A single cysteine, the only one in the chain, sits in a loop at the site considered here on an ArsC family reductase from Pseudomonadota. The binder designed against it is a helical minibinder of 94 residues.

Target sequence: MTVLLYGIPNCDTVKKARTWLDANGVAYTFHDFKKQGVDEAMLRGWLKHVPLATLLNRKGTTWRTLSDADKARAEQEAGAIALMQQSPSLIKRPVLAHDGKVMVGFSADQYAGQF

Starting binder sequence: GKEKINAFIKIVKELLKKASKEVKKILKKVLKEAEKMDNDDDIYELQDLFEKELEKVKKNLNPEDKKILKEIAKILSKLGDEDFFEKLEKKVFQ

This is the structural model for those sequences.
């Protein structure tokens, strides 16, 4: 079954996930948000498995510097999807999709439980 | 880990002393956000913020302003997405 890892390749959390996958012999395909983009179908697919609050990064600089109007738009799934496509840094990373499961962020314990 | 972010903060504080009033506004906003950051993944968010702020002022940059901003862009490029400086050169500094 295909392991899909999404993120920005030089982020520390993404590097930790890739290092763990390599060390444990797990082959994966990487999707670079910045170079390959983020489409609506991708985001909606993940949101069938995880809540918006899990996927949307509300703790970073990109969120803090959004207008009040944009922050209000993100209260609804459709608005949040539009913002995450425009500004992929609003997506918590990495996202791992495998065997019908979606994990957001990196945890060695969670990864070990999955593989 | 904040090591990359802390190193960036130190350099930006030094460049701030030389900056024009307009460039100081940009650098202070970048510093404010850098000081709030929890880990080095936020470098990519600083790149995005810096680009957004540069778009607001790009038509009014004198040569000394450009020199300081290019130095910041090169440092951010080394720390984050390596293509970042080339992107700004085409889009802002041209």
């Amino acid at each position: 079954m295909t392991v899909l890892l999404y993120g920005i390749p030089n982020c520390d959390t993404v590097k930790k996930a890739r290092t763990w996958l390599d060390a444990n012999g797990v082959a994966y395909t990487f999707h670079d948000f910045k170079k390959q983009g983020v489409d609506e179908a991708m985001l909606r697919g993940w949101l069938k498995h995880v809540p918006l609050a899990t996927l949307l990064n509300r703790k970073g600089t990109t969120w803090r510097t959004l207008s009040d109007a944009d922050k209000a738009r993100a209260e609804q799934e459709a608005g949040a999807i539009a913002l995450m496509q425009q500004s992929p840094s609003l997506i918590k990373r990495p996202v791992l999709a495998h065997d019908g499961k979606v994990m957001v962020g990196f945890s060695a314990d969670q990864y070990a439980g999955q593989f | 880990g904040k090591e990359k972010i802390n190193a960036f903060i130190k350099i930006v504080k030094e460049l701030l002393k030389k900056a024009s009033k307009e460039v100081k506004k940009i650098l202070k906003k970048v510093l404010k956000e850098a000081e709030k950051m929890d880990n080095d993944d936020d470098i990519y968010e600083l790149q995005d913020l810096f680009e957004k702020e540069l778009e607001k002022v790009k038509k009014n940059l004198n040569p000394e302003d450009k020199k300081i901003l290019k130095e910041i862009a090169k440092i951010l490029s080394k720390l984050g997405d390596e293509d970042f400086f080339e992107k700004l050169e085409k889009k802002v500094f041209q």

Every structure and binding effect described here is computed rather than measured. Each step edits the running best, initially the starting design, which cannot be placed on the target with confidence.

## Step 1: K36Q

What happens when lysine in the binder's second helix becomes neutral glutamine?

Result: The predicted effect is negative. Neither version has a reliable position on the target, so contacts cannot explain the difference.

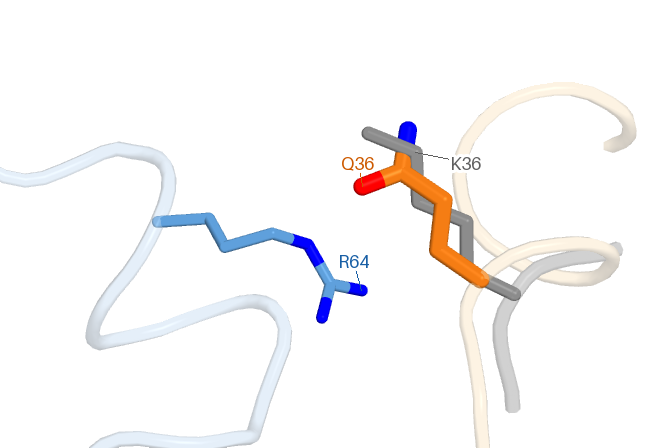
K36Q near target R64, with the old side chain gray, the new one orange and target residues blue. These views use one predicted model apiece and draw its polar contacts as dashes; the text goes by what most predictions agree on, which may be fewer bonds.

## Step 2: K36D/D41E/D48N

What if that lysine turns acidic, while one aspartate in the third helix lengthens and another loses its charge?

Result: The combination is inferior by the score. Its placement remains uncertain, and no single edit can be blamed.

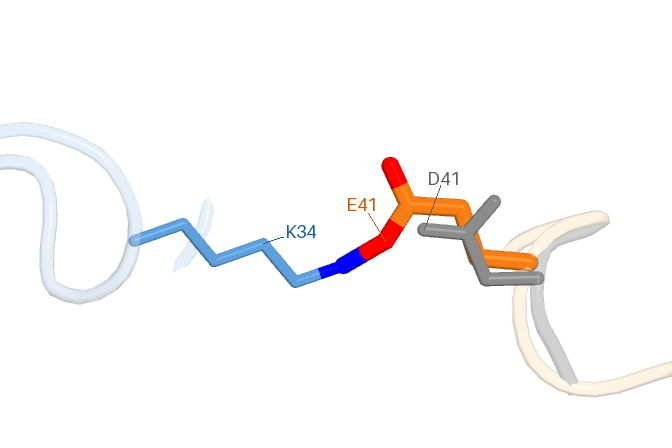
D41E and target K34, with the old binder superimposed on the new pose.

## Step 3: E33Q

How does an amide compare with an acid in the binder's second helix?

Result: E33Q is computed to be unfavorable. Glutamine keeps the length and drops the charge, but there is no dependable interface to interpret.

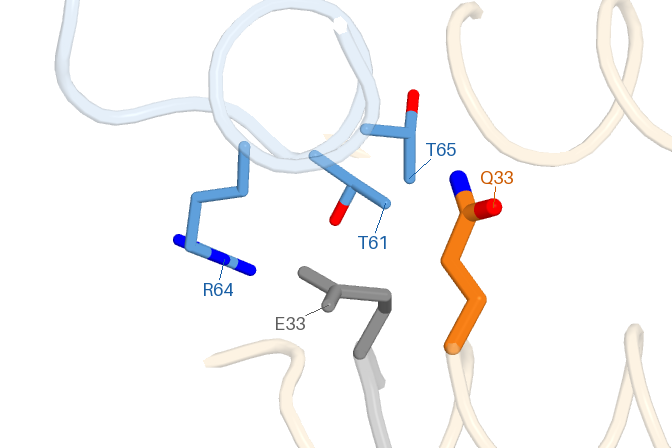
E33Q with target T61, R64 and T65.

## Step 4: E33N/K36W/D41Q

What comes of turning two binder acids into amides and adding a bulky tryptophan?

Result: Predicted affinity decreases. The binder still has no clear placement, and the effects of the edits cannot be separated.

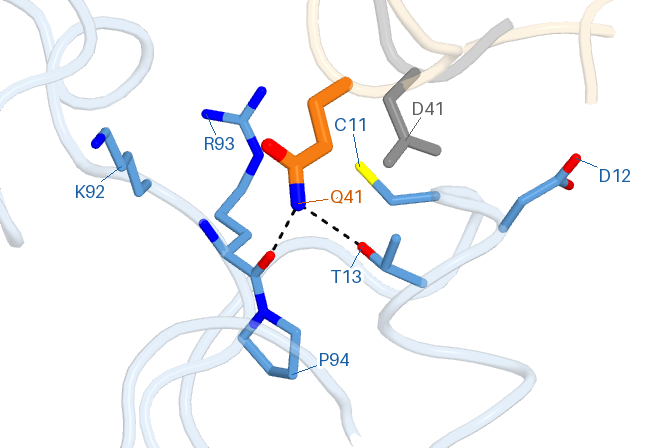
D41Q among target residues including C11, D12, T13 and R93.

## Step 5: E33R

Does a positive charge suit binder position 33?

Result: Arginine is predicted to be damaging. With both complexes uncertain, no particular repulsion can be held responsible.

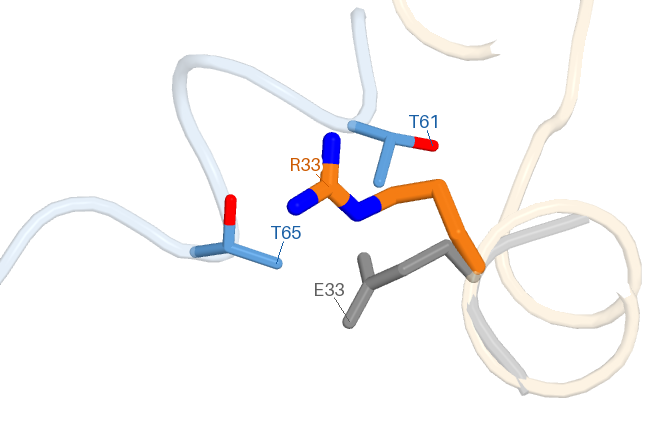
E33R with target T61 and T65, the old binder overlaid on the new pose.

## Step 6: E45L

What does hydrophobic leucine do in place of glutamate in the binder's third helix?

Result: E45L has a negative predicted effect, again without trustworthy contacts to explain it. The starting design remains the running best.

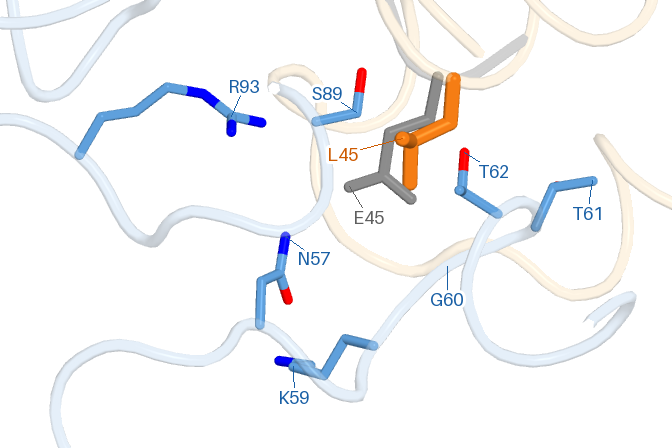
E45L among target residues including N57, T61, T62 and R93.

## Step 7: M37S

What if methionine shrinks to serine in the loop between the binder's second and third helices?

Result: Predicted affinity increases sharply, and M37S is carried forward. The binder now takes a well-defined position, although its S37 only grazes target T61 and R64.

So light a contact suggests that the gain comes from removing methionine. A small polar residue may let the neighboring helices settle against the target, where binder E33 and D42 can pair with target R64.

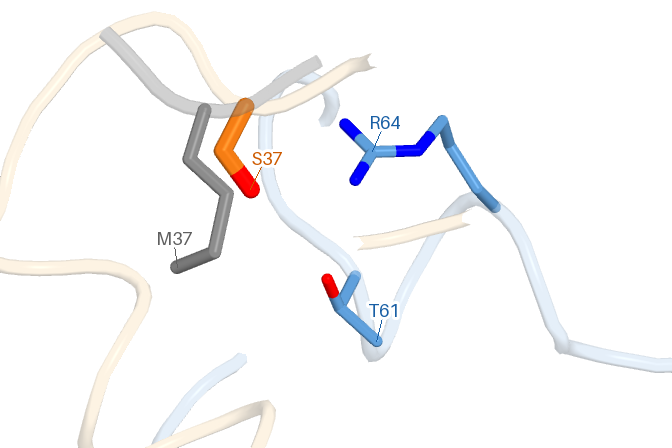
M37S beside target T61 and R64.

## Step 8: D41Y

Can tyrosine replace aspartate near the start of the binder's third helix?

Result: D41Y is computed to be strongly unfavorable, and the placement becomes uncertain again. Binder D41 lies against target C11 and D12 and hydrogen bonds to T13 and the D12 backbone, while its own backbone bonds to target R93. A compact carboxylate apparently suits this spot despite the nearby negative charge of D12, and a large ring probably cannot reproduce the fit.

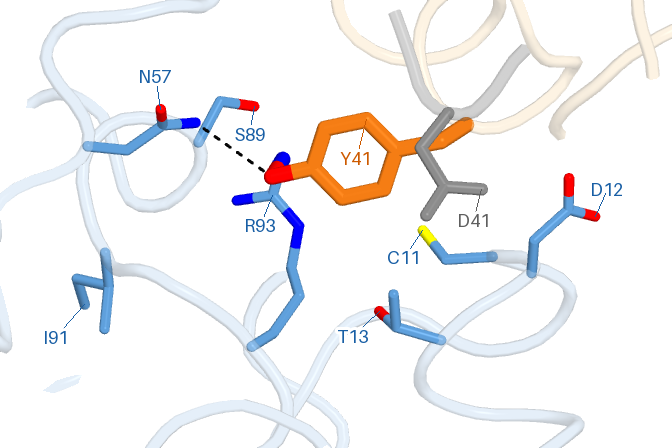
D41Y among target residues including C11, D12, T13 and R93.

## Step 9: E33D

Does it matter if the binder's acid at position 33 is one carbon shorter?

Result: Predicted affinity decreases steeply. Glutamate rests against target T61 and T65 and holds R64 through a salt bridge and a backbone hydrogen bond. With aspartate, no reliable complex emerges. Since the charge is unchanged, reach or glutamate's greater preference for helices may be what counts.

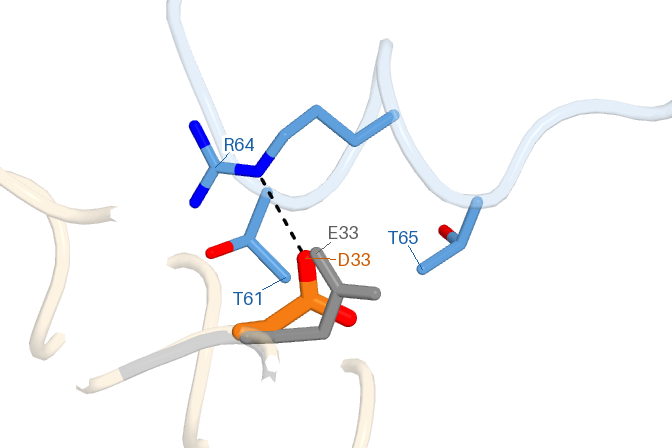
E33D with target T61, R64 and T65.

## Step 10: L46Y

How does tyrosine fare in place of leucine in the binder's third helix?

Result: It is far inferior by the score. Leucine sits against target T61, whereas the tyrosine variant cannot be placed reliably. The longer, hydroxyl-tipped ring may crowd that threonine.

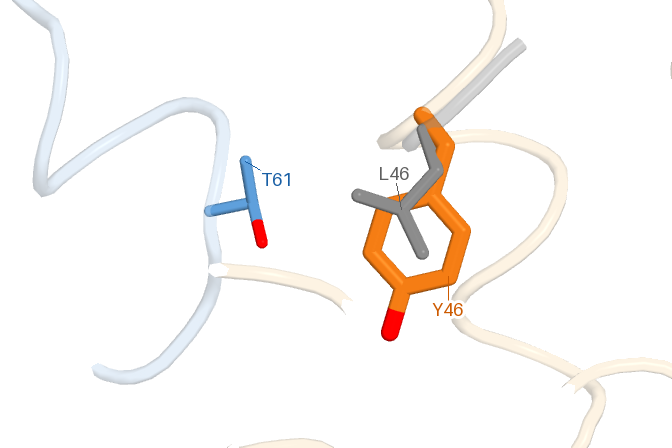
L46Y next to target T61.

## Step 11: A19P/I75E/E82P

What follows from two prolines in the binder's loops and a glutamate in its fourth helix?

Result: The predicted effect is positive, and all three edits join the running best. Binder positions 19 and 75 make no lasting target contact before or after. The new P82 brushes target N10, and binder D42 gains contact with target G60. Prolines might help by stiffening the loops, but no edit can be credited individually.

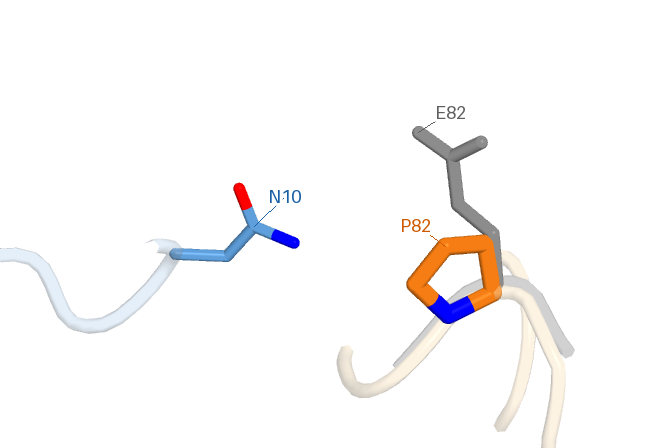
E82P near target N10.

## Step 12: E45T

Can short, polar threonine stand in for the binder's glutamate at position 45?

Result: E45T is predicted to be severely damaging. Glutamate forms a salt bridge with target R93, hydrogen bonds to N57, T62 and the backbone of T61 and T62, and touches G60 and S89. Threonine lacks both its charge and its reach, which probably explains why the complex loses its defined arrangement.

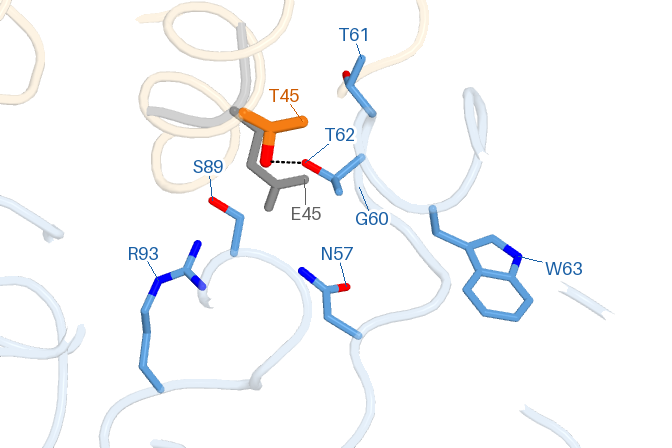
E45T among target residues including N57, T61, T62 and R93.

## Step 13: D42S

What about serine for the aspartate at position 42, in the binder's third helix?

Result: The edit is computed to be unfavorable. Aspartate contacts target G60, hydrogen bonds to the side chain and backbone of T61, and forms a salt bridge with R64. Serine keeps none of this.

The change also spreads. Binder E33 and E45 gain contacts with target T61, but E33 loses its backbone bond to target R64, and E45 its links to target N57 and R93. Binder K36 ends up near the like charge of R64. The aspartate seems to keep its neighbors aligned.

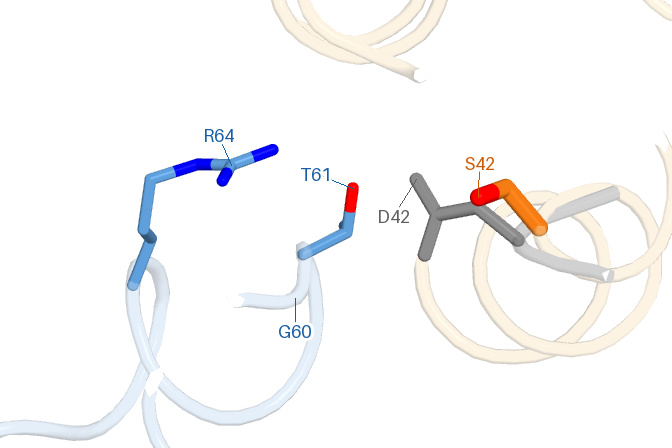
D42S with target G60, T61 and R64.

## Step 14: Y44V

What happens when tyrosine in the binder's third helix gives way to valine?

Result: Y44V is predicted to be highly advantageous and is carried forward. Tyrosine touches target I8, N10 and C11 and hydrogen bonds to the N10 backbone, while valine keeps only the packing against N10 and C11.

Elsewhere, binder S37 gains a hydrogen bond to target R64, and binder D41 shifts its packing from target D12 to T13. The smaller side chain may let the whole binder seat better, outweighing the lost contacts.

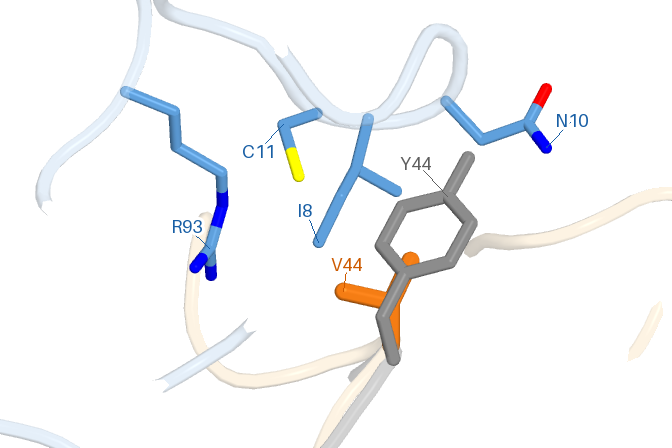
Y44V with target I8, N10, C11 and R93.

## Step 15: E33Q/V44E/G80T

What if the binder loses an acid at position 33, gains one at 44, and trades glycine for threonine in its fourth helix?

Result: The predicted effect is strongly negative, with no dependable placement. The edits remove the charge that pairs with target R64, put an acid where valine meets target N10 and C11, and enlarge a residue that skims N10. Any of these could contribute. E33Q is also unfavorable alone in step 3, though on a different background.

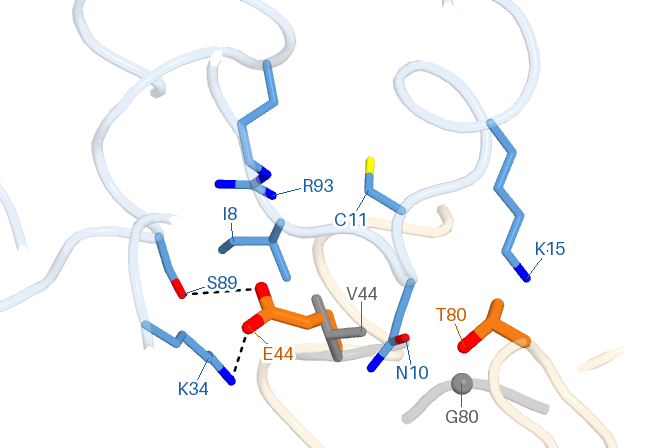
V44E and G80T among target residues including I8, N10 and C11.

## Step 16: K4F/K36M/L46F

How do new hydrophobic side chains fare across the binder's first three helices?

Result: This variant is markedly inferior by the score. Binder K4 forms a salt bridge with target D12, despite lying near target K15, whereas F4 makes no sustained contact. Binder M36 still meets target R64, and F46 still meets target T61.

Although some contacts appear nearby, binder E33 and S37 lose hydrogen bonds to target R64. The lost polar interactions are a plausible cause, but the blame cannot be divided among the edits.

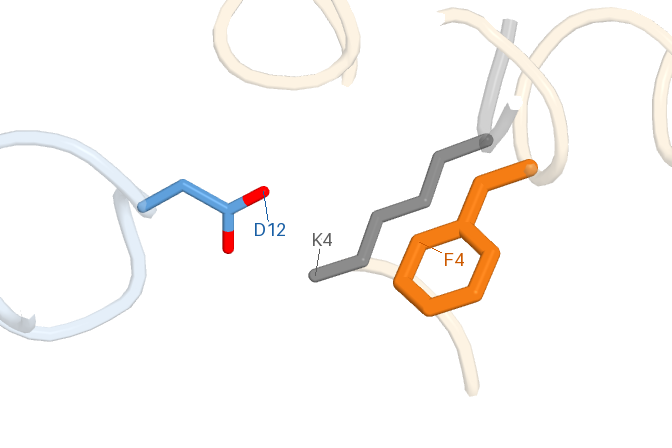
K4F near target D12.

## Step 17: I72V

Does trimming one carbon from an isoleucine in the binder's fourth helix make a difference?

Result: Predicted affinity decreases greatly. Neither residue maintains contact with the target, and the only contact change, binder V44 reaching target I8, does not explain the result. Isoleucine may support the binder's own fold.

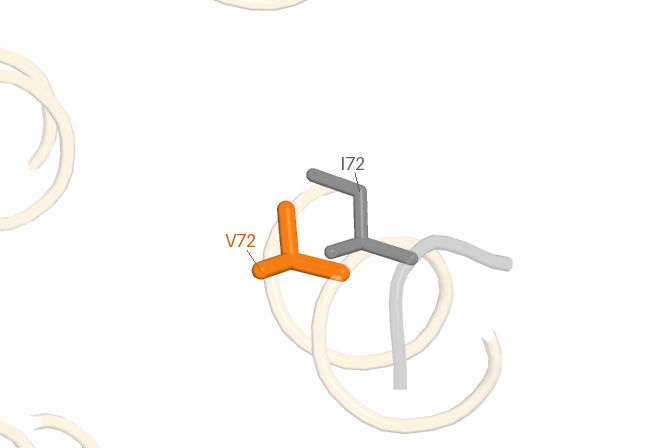
I72V, with no target residue close enough to draw.

## Step 18: N60E

What does glutamate do in place of asparagine at the far end of the binder's third helix?

Result: N60E is predicted to be tolerated, with essentially no change. Neither side chain engages the target steadily, and the edit is not kept.

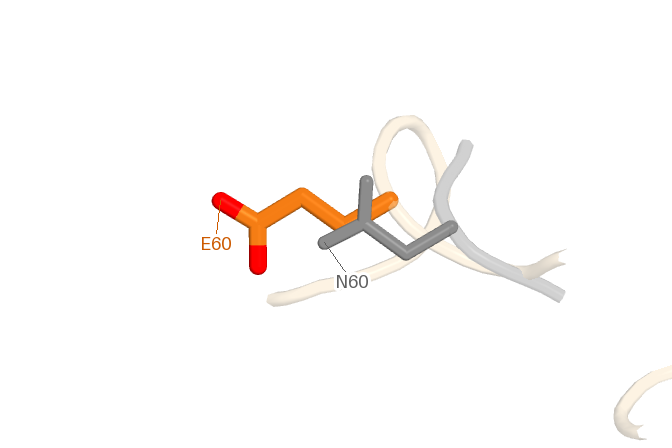
N60E, with no target residue near enough to show.

## What this target wants from a binder

The best design overall carries A19P/M37S/Y44V/I75E/E82P. It is far superior to the start by the score and has a confidently predicted interface.

Final binder sequence: GKEKINAFIKIVKELLKKPSKEVKKILKKVLKEAEKSDNDDDIVELQDLFEKELEKVKKNLNPEDKKILKEIAKELSKLGDPDFFEKLEKKVFQ

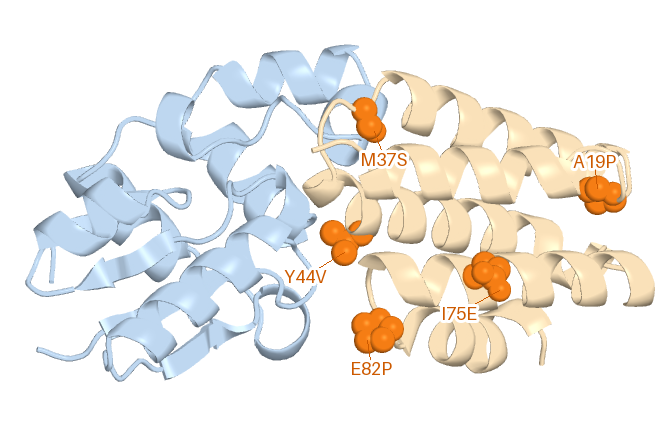
The final complex, with the target pale blue, the binder pale orange and side chains that differ from the start as orange spheres.

The predictions favor precisely placed acids on the binder. E33 and D42 pair with target R64 and meet T61, E45 ties target R93 to the region around N57 and T62, and D41 hydrogen bonds at target D12 and T13. Binder K4 and D48 add salt bridges to target D12 and K34, respectively, though neither is tested alone.

Around these charges, the predictions favor modest side chains on the binder: serine at 37 beside target R64, valine at 44 against target N10 and C11, and leucine at 46 against target T61. They argue against tyrosine at binder positions 41, 44 and 46, against shortening E33, and against removing the acids at 42 and 45. Away from the interface, they favor keeping binder I72, where even a small edit carries a large predicted cost.